The surface this binder covers is mostly a stretch of helix, where proline, tyrosine, methionine and leucine side chains lie exposed, with a short loop at one end and arginines toward the other. It belongs to a glutathione S-transferase N-terminal domain-containing protein from Actinomycetes.

The target sequence: MSTQADEVVVYTRPGCPYSMLLRLGIRRTGLQHTEVDIWQDPQAAAFVRSVADGNETVPTVTIGGTAMVNPSTQQVMAAVAQHAPHLLPPSDAKPRRLGLRRRDAGQDGSS

The starting design, a helical minibinder of 84 residues: SEEFEELLEAFKHFNEPFYKIAKALYDVLKKNKGADAEEVKEEIKKKAKEIRKEVKDPYARRYAKAIIQLAIFLIEEALEEAGR

The two are predicted to dock like this:
């Protein structure tokens, strides 16, 4: 498990619609994050159980030692601003699309 | 679009009821190719409301909102790209 106190980690599993939705929202902000597939990582699954009342609830997000079960993108960004503001993307960062091939849409908001 | 087709493939692999929901919305998009973007959006929203009422599979019902939100997002992105 690659873990740093100032890293946004999203615990997911394949085919989870809420995890896909959160991934989409986070990518649109430009925030960098690491995804961990709990079906492929027993230690990650155990960690999620430890913060989600014994369940393997995903998405679960960690930043700065804080864990959030099934957070919104807004909640993730607020937690980043509070615990690791240096991870916030520059205000002129271009948004990215969920799991998609690159689209050279040009400028933020114009694409 | 390729992105929506990738979503469909993922859902078909992991959960066929998820695929059926997303596929129904994809078919509306395909059926209205070339139509006005706002008209397509309204047809998609109309179909999504029908799906929410008709889904019977308990697992799919639990996730239907998220599946619909994913599909709508991808459709709206595709429409915006075409309208540029």
């Amino acid at each position: 498990m690659s873990t740093q106190a100032d890293e946004v980690v999203v615990y997911t599993r394949p085919g989870c619609p809420y995890s896909m939705l959160l991934r989409l929202g986070i990518r649109r902000t430009g925030l960098q994050h690491t995804e961990v597939d709990i079906w492929q990582d027993p230690q990650a699954a155990a960690f999620v159980r430890s913060v989600a009342d014994g369940n393997e609830t995903v998405p679960t997000v960690t930043i700065g030692g804080t864990a959030m079960v099934n957070p919104s993108t807004q909640q993730v960004m607020a937690a980043v601003a509070q615990h690791a503001p240096h991870l916030l993307p520059p205000s002129d960062a271009k948004p990215r699309r969920l799991g998609l091939r690159r689209r050279d849409a040009g400028q933020d908001g114009s694409s | 679009s390729e992105e929506f087709e990738e979503l469909l493939e993922a859902f078909k692999h992991f959960n066929e009821p998820f695929y059926k929901i997303a596929k129904a919305l994809y078919d509306v998009l395909k059926k209205n190719k070339g139509a006005d973007a706002e008209e397509v959006k309204e047809e998609i929203k109309k179909k999504a409301k029908e799906i929410r009422k008709e889904v019977k599979d308990p697992y799919a019902r639990r996730y239907a909102k998220a599946i619909i939100q994913l599909a709508i997002f991808l459709i709206e992105e595709a429409l915006e790209e075409a309208g540029r």

All the structures here are models, and computation, with no measurement, decides whether a change strengthens, weakens or maintains binding.

At the outset, the binder's first helix lays Phe11 on the target's Pro17 and Met20, and Phe14 on its Pro14, Gly15 and Trp39. The second helix adds Phe18, also on target Pro17. The fourth runs along the target helix, from binder Tyr63 to Phe73. Each variant changes the binder and is compared with the running best, initially this starting design.

## Variant 1: aspartate at 66

The change p.Ala66Asp is computed to be unfavorable. Ala66, in the fourth helix, rests against the target's Pro17 and Tyr18. With aspartate there, the binder cannot be placed with confidence, so there are no new contacts to read. A likely explanation is that a charged group pressed against these rings gives up water without finding a partner.

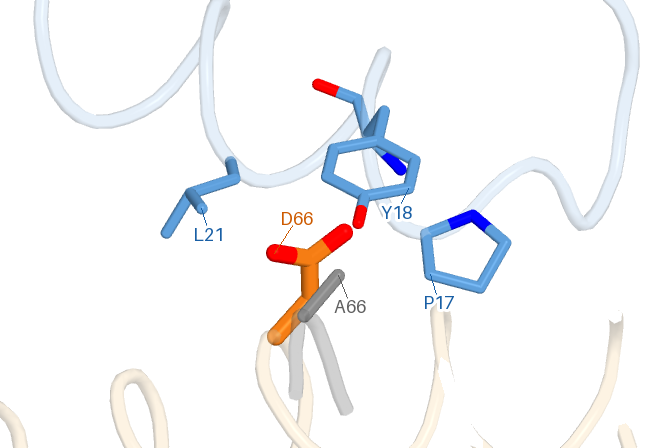
p.Ala66Asp overlaid on the earlier pose near target Pro17, Tyr18 and Leu21, with the old side chain gray, the new one orange and target residues blue. Dashes in these pictures mark polar contacts in a single prediction; the text follows the consensus of the predictions, so the two can differ.

## Variant 2: positions 3, 10 and 70

Together, p.Glu3Lys/p.Ala10Ser/p.Leu70Asn are computed to be unfavorable, and no reliable pose emerges. In the first helix, Glu3 lies against target Leu100 and Ala10 only grazes target Met20. Leu70, in the fourth, covers the target's Pro17, Met20 and Leu21. Putting a polar amide on that greasy patch is the natural suspect, though the variant cannot separate its effect from the other two.

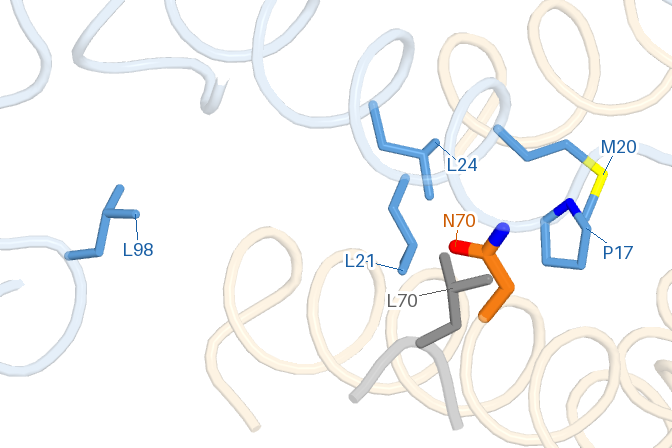
p.Leu70Asn among target Pro17, Met20, Leu21 and Leu24.

## Variant 3: positions 6 and 63

The pair p.Glu6Trp/p.Tyr63Gln is also computed to be unfavorable. Glu6, in the first helix, just brushes target residues Gly99 to Arg101, while Tyr63 sits on target Pro17 and Tyr18. The variant's placement is uncertain. Aromatic rings pack well against proline, so losing the tyrosine may be the cost, but the bulky new tryptophan could equally interfere.

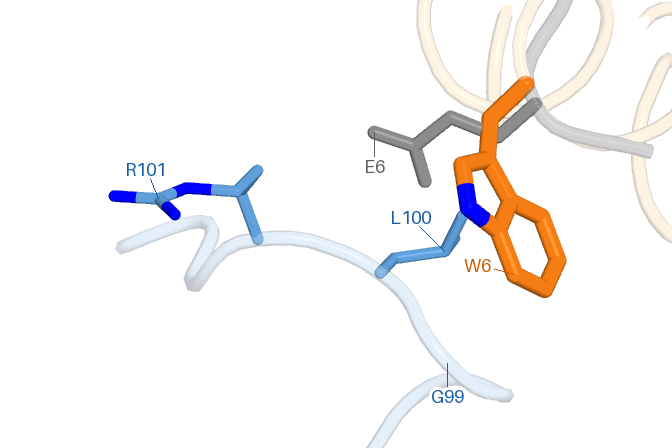
p.Glu6Trp overlaid on the earlier pose beside target Gly99, Leu100 and Arg101.

## Variant 4: methionine at 73

Computed to be favorable, p.Phe73Met becomes the running best. Like the phenylalanine before it, Met73 lies against the target's Leu24 and Arg28, and there is now also a backbone hydrogen bond between this position and Arg28. Methionine is nonpolar but slimmer and more flexible than a ring, which may let this part of the fourth helix settle more comfortably.

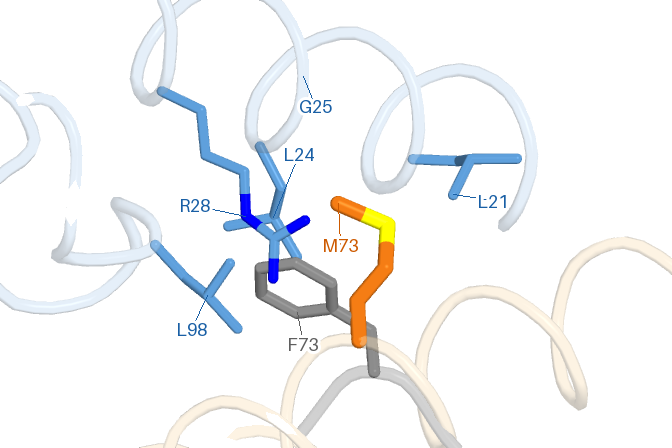
p.Phe73Met with target Leu21, Leu24, Gly25 and Arg28.

## Variant 5: tyrosine at 69

The next change, p.Gln69Tyr, is computed to be unfavorable. Glutamine and tyrosine both reach from the fourth helix to target Leu21, so the larger side chain finds no additional partner. The contacts do not show why it does worse, and Gln69 stays.

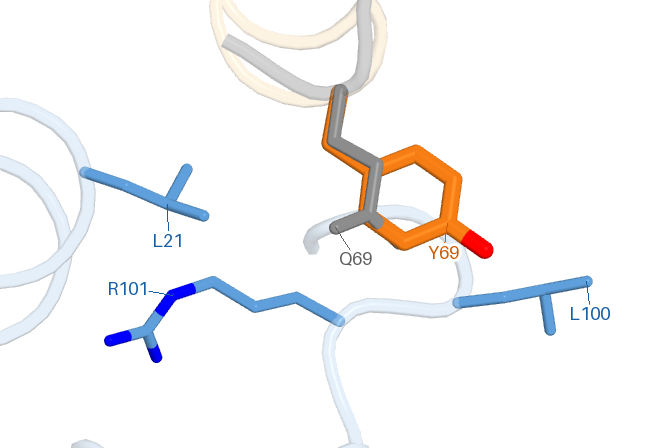
p.Gln69Tyr, with the old binder overlaid on the new pose, near target Leu21, Leu100 and Arg101.

## Variant 6: isoleucine at 70

Swapping isomers with p.Leu70Ile is computed to be favorable, and the change is carried forward. Leu70 in the running best touches target Pro17, Met20, Leu21 and Leu24. Ile70 keeps all but Leu24, and the pose shifts. Binder Leu7 now meets target Met20, while binder Glu3 and Glu77 form salt bridges with target Arg27 and Arg28, respectively.

Isoleucine branches closer to the backbone than leucine does. That difference in shape plausibly reseats the binder, so the benefit may come from contacts well away from the changed residue.

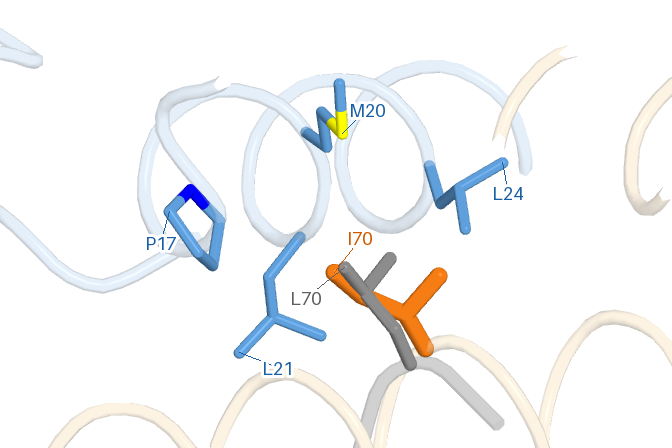
p.Leu70Ile against target Pro17, Met20, Leu21 and Leu24.

## Variant 7: proline at 77

For p.Glu77Pro, the computed effect is unfavorable. Glu77, late in the fourth helix, pairs with the target's Arg27 and Arg28, whereas proline hardly reaches Arg28. The pose moves, and the salt bridge from binder Glu3 to target Arg27 disappears too. Losing the negative charge probably matters, and proline may also distort the helix, since it has no backbone NH to donate.

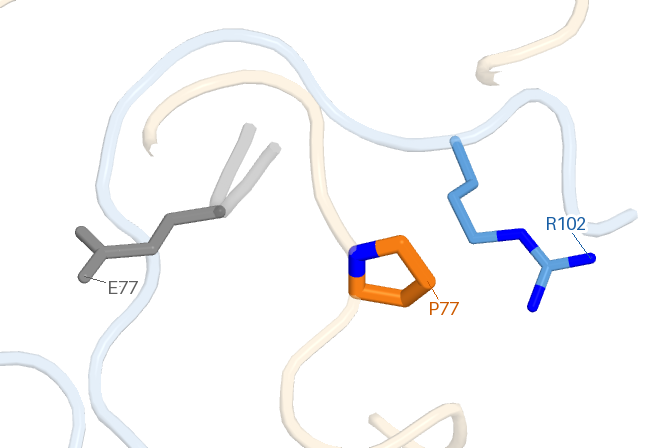
p.Glu77Pro, with the old binder overlaid on the new pose, near target Arg102.

## Variant 8: arginine at 66

The change p.Ala66Arg is computed to be strongly unfavorable. Alanine's contact with target Pro17 and Tyr18 gives way to a complex that cannot be modelled with confidence. Both signs of charge have now done poorly here, which suggests a space too tight, too nonpolar, or both.

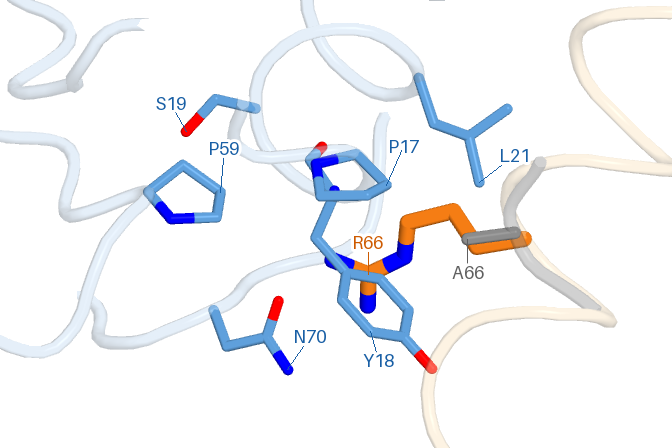
p.Ala66Arg overlaid on the earlier pose near target Pro17, Tyr18, Ser19 and Leu21.

## Variant 9: positions 63, 66 and 77

Taken as a set, p.Tyr63Phe/p.Ala66Phe/p.Glu77Leu are computed to be strongly unfavorable, with no dependable pose. Beforehand, Tyr63 touches target Pro17, Ala66 touches target Pro17 and Tyr18, and Glu77 pairs with target Arg27 and Arg28. All three replacements are more hydrophobic, so greasiness alone is not enough. Crowding at 66 and the lost charge at 77 are both plausible causes, though neither is isolated.

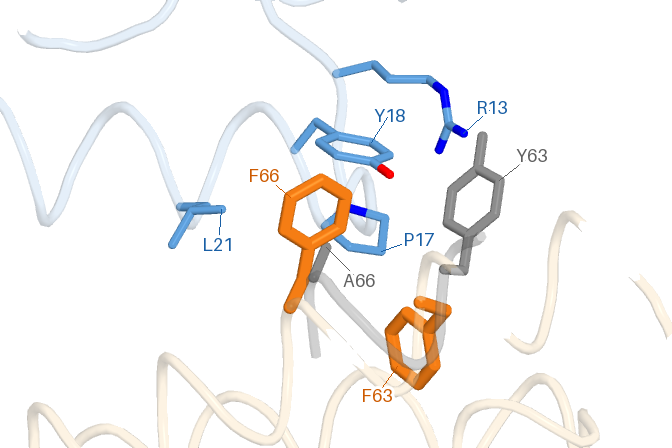
p.Ala66Phe and p.Tyr63Phe overlaid on the earlier pose near target Arg13, Pro17, Tyr18 and Leu21.

## Variant 10: positions 7, 10 and 66

The combination p.Leu7Ile/p.Ala10Glu/p.Ala66Pro is computed to be favorable, and all three enter the running best. Ile7 keeps leucine's contact with target Met20, and Pro66 keeps alanine's with target Pro17 and Tyr18. Where Ala10 only skimmed target Met20, Glu10 lies against it and against target Gly15, and hydrogen-bonds to that glycine's backbone.

The pose shifts as well. Binder Glu3 gains a salt bridge to target Arg28 and binder Phe14 gains contact with target Gly15, while Met73 loses its backbone hydrogen bond. Glu10 is an appealing explanation, since glycine leaves its backbone accessible, but no single change can take the credit. Proline is at least tolerated at 66, perhaps because it is compact and nonpolar.

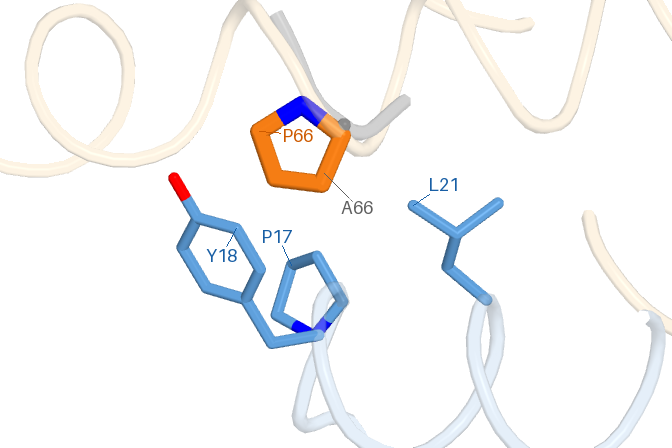
p.Ala66Pro, with the old binder overlaid on the new pose, beside target Pro17, Tyr18 and Leu21.

## Variant 11: tyrosine at 11

Adding one hydroxyl through p.Phe11Tyr is computed to be strongly unfavorable. Phe11 covers target Pro17 and Met20, whereas tyrosine keeps Met20 but trades Pro17 for Gly15. Binder Glu10 stops packing against target Gly15, and Glu3 loses its salt bridge to target Arg28. Binder Glu77 gains packing and a hydrogen bond to the backbone of target Leu98, evidently too little to compensate. The hydroxyl may be hard to accommodate, pushing the ring off the proline.

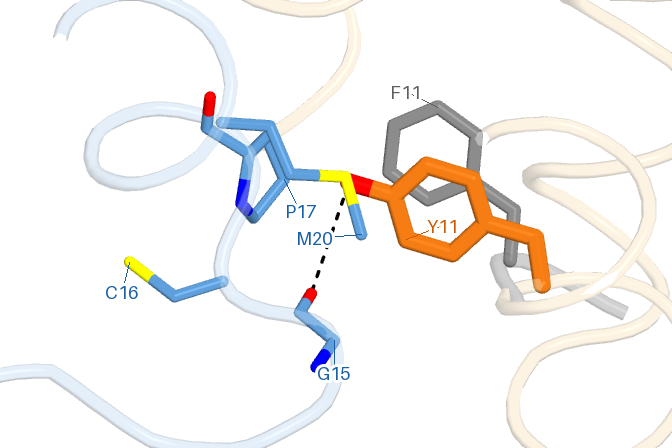
p.Phe11Tyr with target Gly15, Cys16, Pro17 and Met20.

## Variant 12: positions 59 and 80

In combination, p.Tyr59Glu/p.Glu80Ala are computed to be favorable, giving a new running best. Both positions are in the fourth helix, and neither holds a steady contact with the target before or after, so contacts do not explain the gain. The helix itself might benefit, because glutamate suits a helix's beginning and alanine readily adopts helical geometry, but that is conjecture.

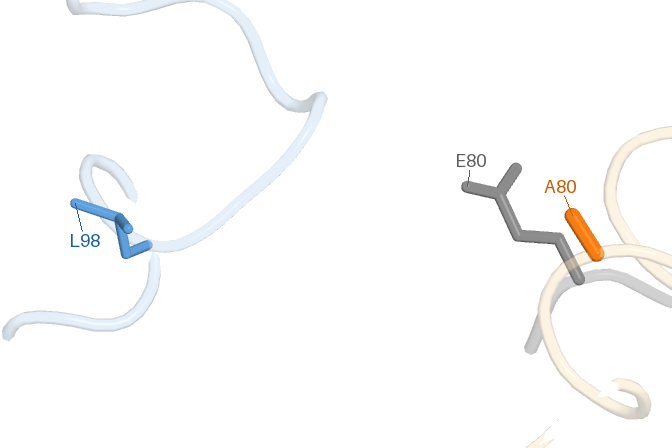
p.Glu80Ala near target Leu98.

## Variant 13: positions 37, 56 and 62

The trio p.Ala37Leu/p.Lys56Arg/p.Arg62Ser is computed to be strongly unfavorable. These positions lie in the third helix, a loop and the fourth helix, and none touches the target consistently in either design. Binder Phe11 gains contact with target Gly15, which hardly accounts for a large loss. An effect on the binder's own fold is possible.

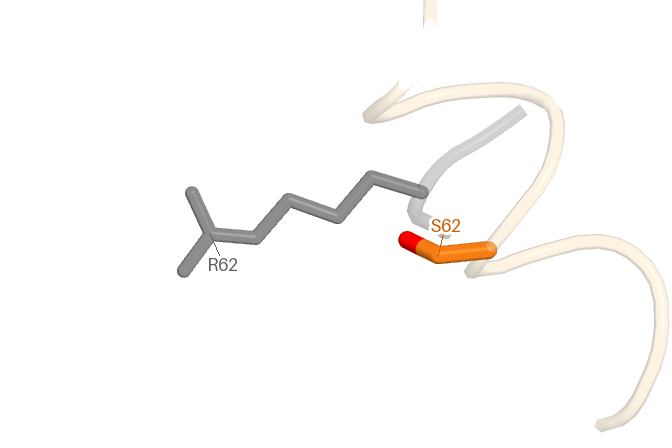
p.Arg62Ser, with the old binder overlaid on the new pose and no target residue near enough to draw.

## Variant 14: alanine at 18

Trimming a ring with p.Phe18Ala is computed to be unfavorable. Phe18 leans on target Pro17, which alanine scarcely reaches, and binder Tyr63 also loses touch with target Tyr18. New contacts appear along the target's loop: binder Glu10 meets Pro14, Phe11 meets Gly15, and Asn15 hydrogen-bonds to the backbone of Gly15. Covering the target's Pro17 seems to be worth more than these additions.

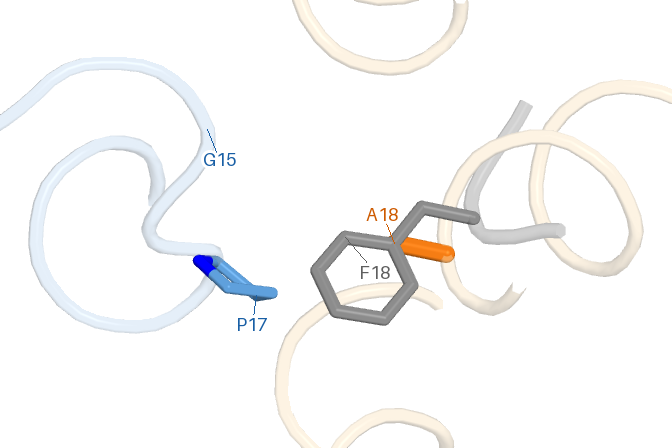
p.Phe18Ala beside target Gly15 and Pro17.

## Variant 15: tyrosine at 66

With p.Pro66Tyr, the computed result is strongly unfavorable. Pro66 fits against target Pro17 and Tyr18, while the tyrosine variant has no trustworthy pose. Since tyrosine is uncharged, charge cannot be the whole problem at this position. The reading that fits every residue tried is that it needs something both small and nonpolar.

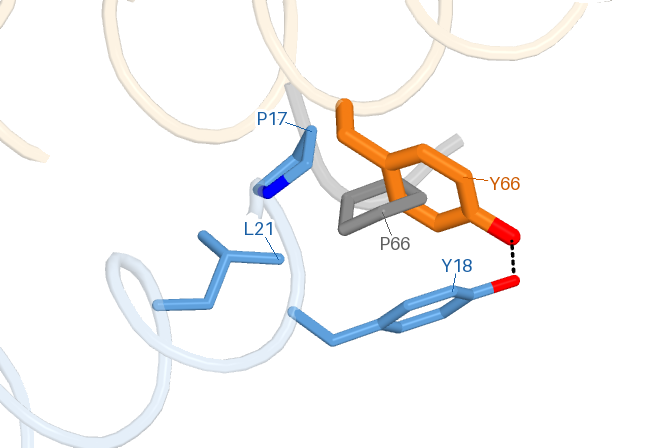
p.Pro66Tyr next to target Pro17, Tyr18 and Leu21.

## Variant 16: lysine at 79

On its own, p.Leu79Lys is computed to be strongly unfavorable. Neither side chain makes lasting contact with the target, and a new contact between binder Glu10 and target Pro14 does not explain the drop. Leu79 may help hold the fourth helix against the rest of the binder, a job for which a charged lysine is poorly suited.

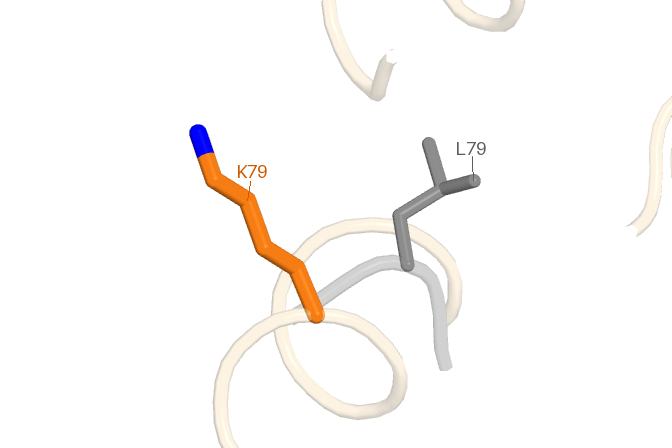
p.Leu79Lys, with the old binder overlaid on the new pose and no target residue within drawing distance.

## Variant 17: positions 7 and 69

The double change p.Ile7Leu/p.Gln69Lys is computed to be strongly unfavorable. Position 7 still touches target Met20 and position 69 still touches target Leu21, so the contacts offer no explanation. Lysine adds positive charge near an arginine-rich surface, and leucine has a different shape from isoleucine. Either could contribute.

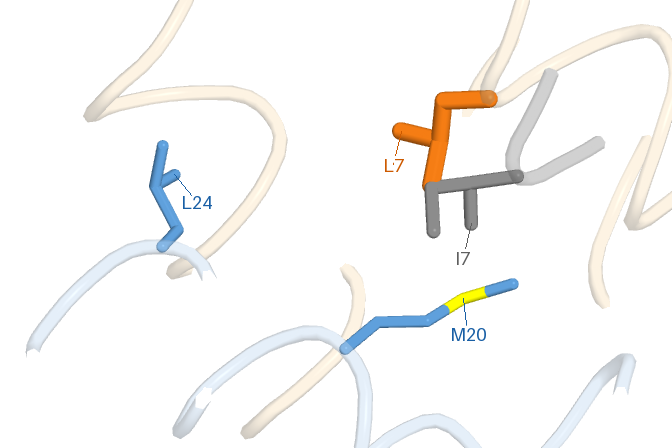
p.Ile7Leu beside target Met20 and Leu24.

## The overall best

The best design is variant 12, which carries p.Leu7Ile/p.Ala10Glu/p.Tyr59Glu/p.Ala66Pro/p.Leu70Ile/p.Phe73Met/p.Glu80Ala. It is computed to be far more favorable than the start, and its interface is predicted with confidence.

Its sequence: SEEFEEILEEFKHFNEPFYKIAKALYDVLKKNKGADAEEVKEEIKKKAKEIRKEVKDPEARRYAKPIIQIAIMLIEEALAEAGR

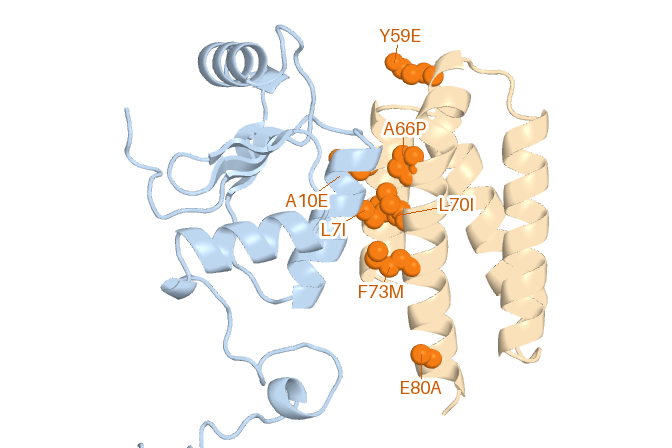
The whole final complex, with the target pale blue, the binder pale orange and side chains that differ from the start as orange spheres.

## What this target wants

The predictions favor a close, mostly nonpolar fit around the target's Pro17, which is surrounded by binder Phe11, Phe18, Tyr63, Pro66, Ile67 and Ile70. They prefer phenylalanine to tyrosine at 11 and to alanine at 18, a compact nonpolar residue at 66, and isoleucine to leucine at 70. Farther along, binder Ile7 covers target Met20, Gln69 covers target Leu21, and Met73 and Leu74 cover target Leu24, with methionine preferred to phenylalanine at 73. Binder Phe14 rests on the target's loop at Pro14 and Gly15.

Around this patch, the favored design offers acidic side chains. Binder Glu3, Glu10 and Glu77 pair with target Arg27, Arg23 and Arg28, respectively, and Glu10 also hydrogen-bonds to the backbone of target Gly15.

The predictions argue against charge or bulk at 66, tyrosine at 69, proline at 77 and lysine at 79. They also favor treating the rest of the binder with care, since changes with no steady target contact can move predicted binding in either direction.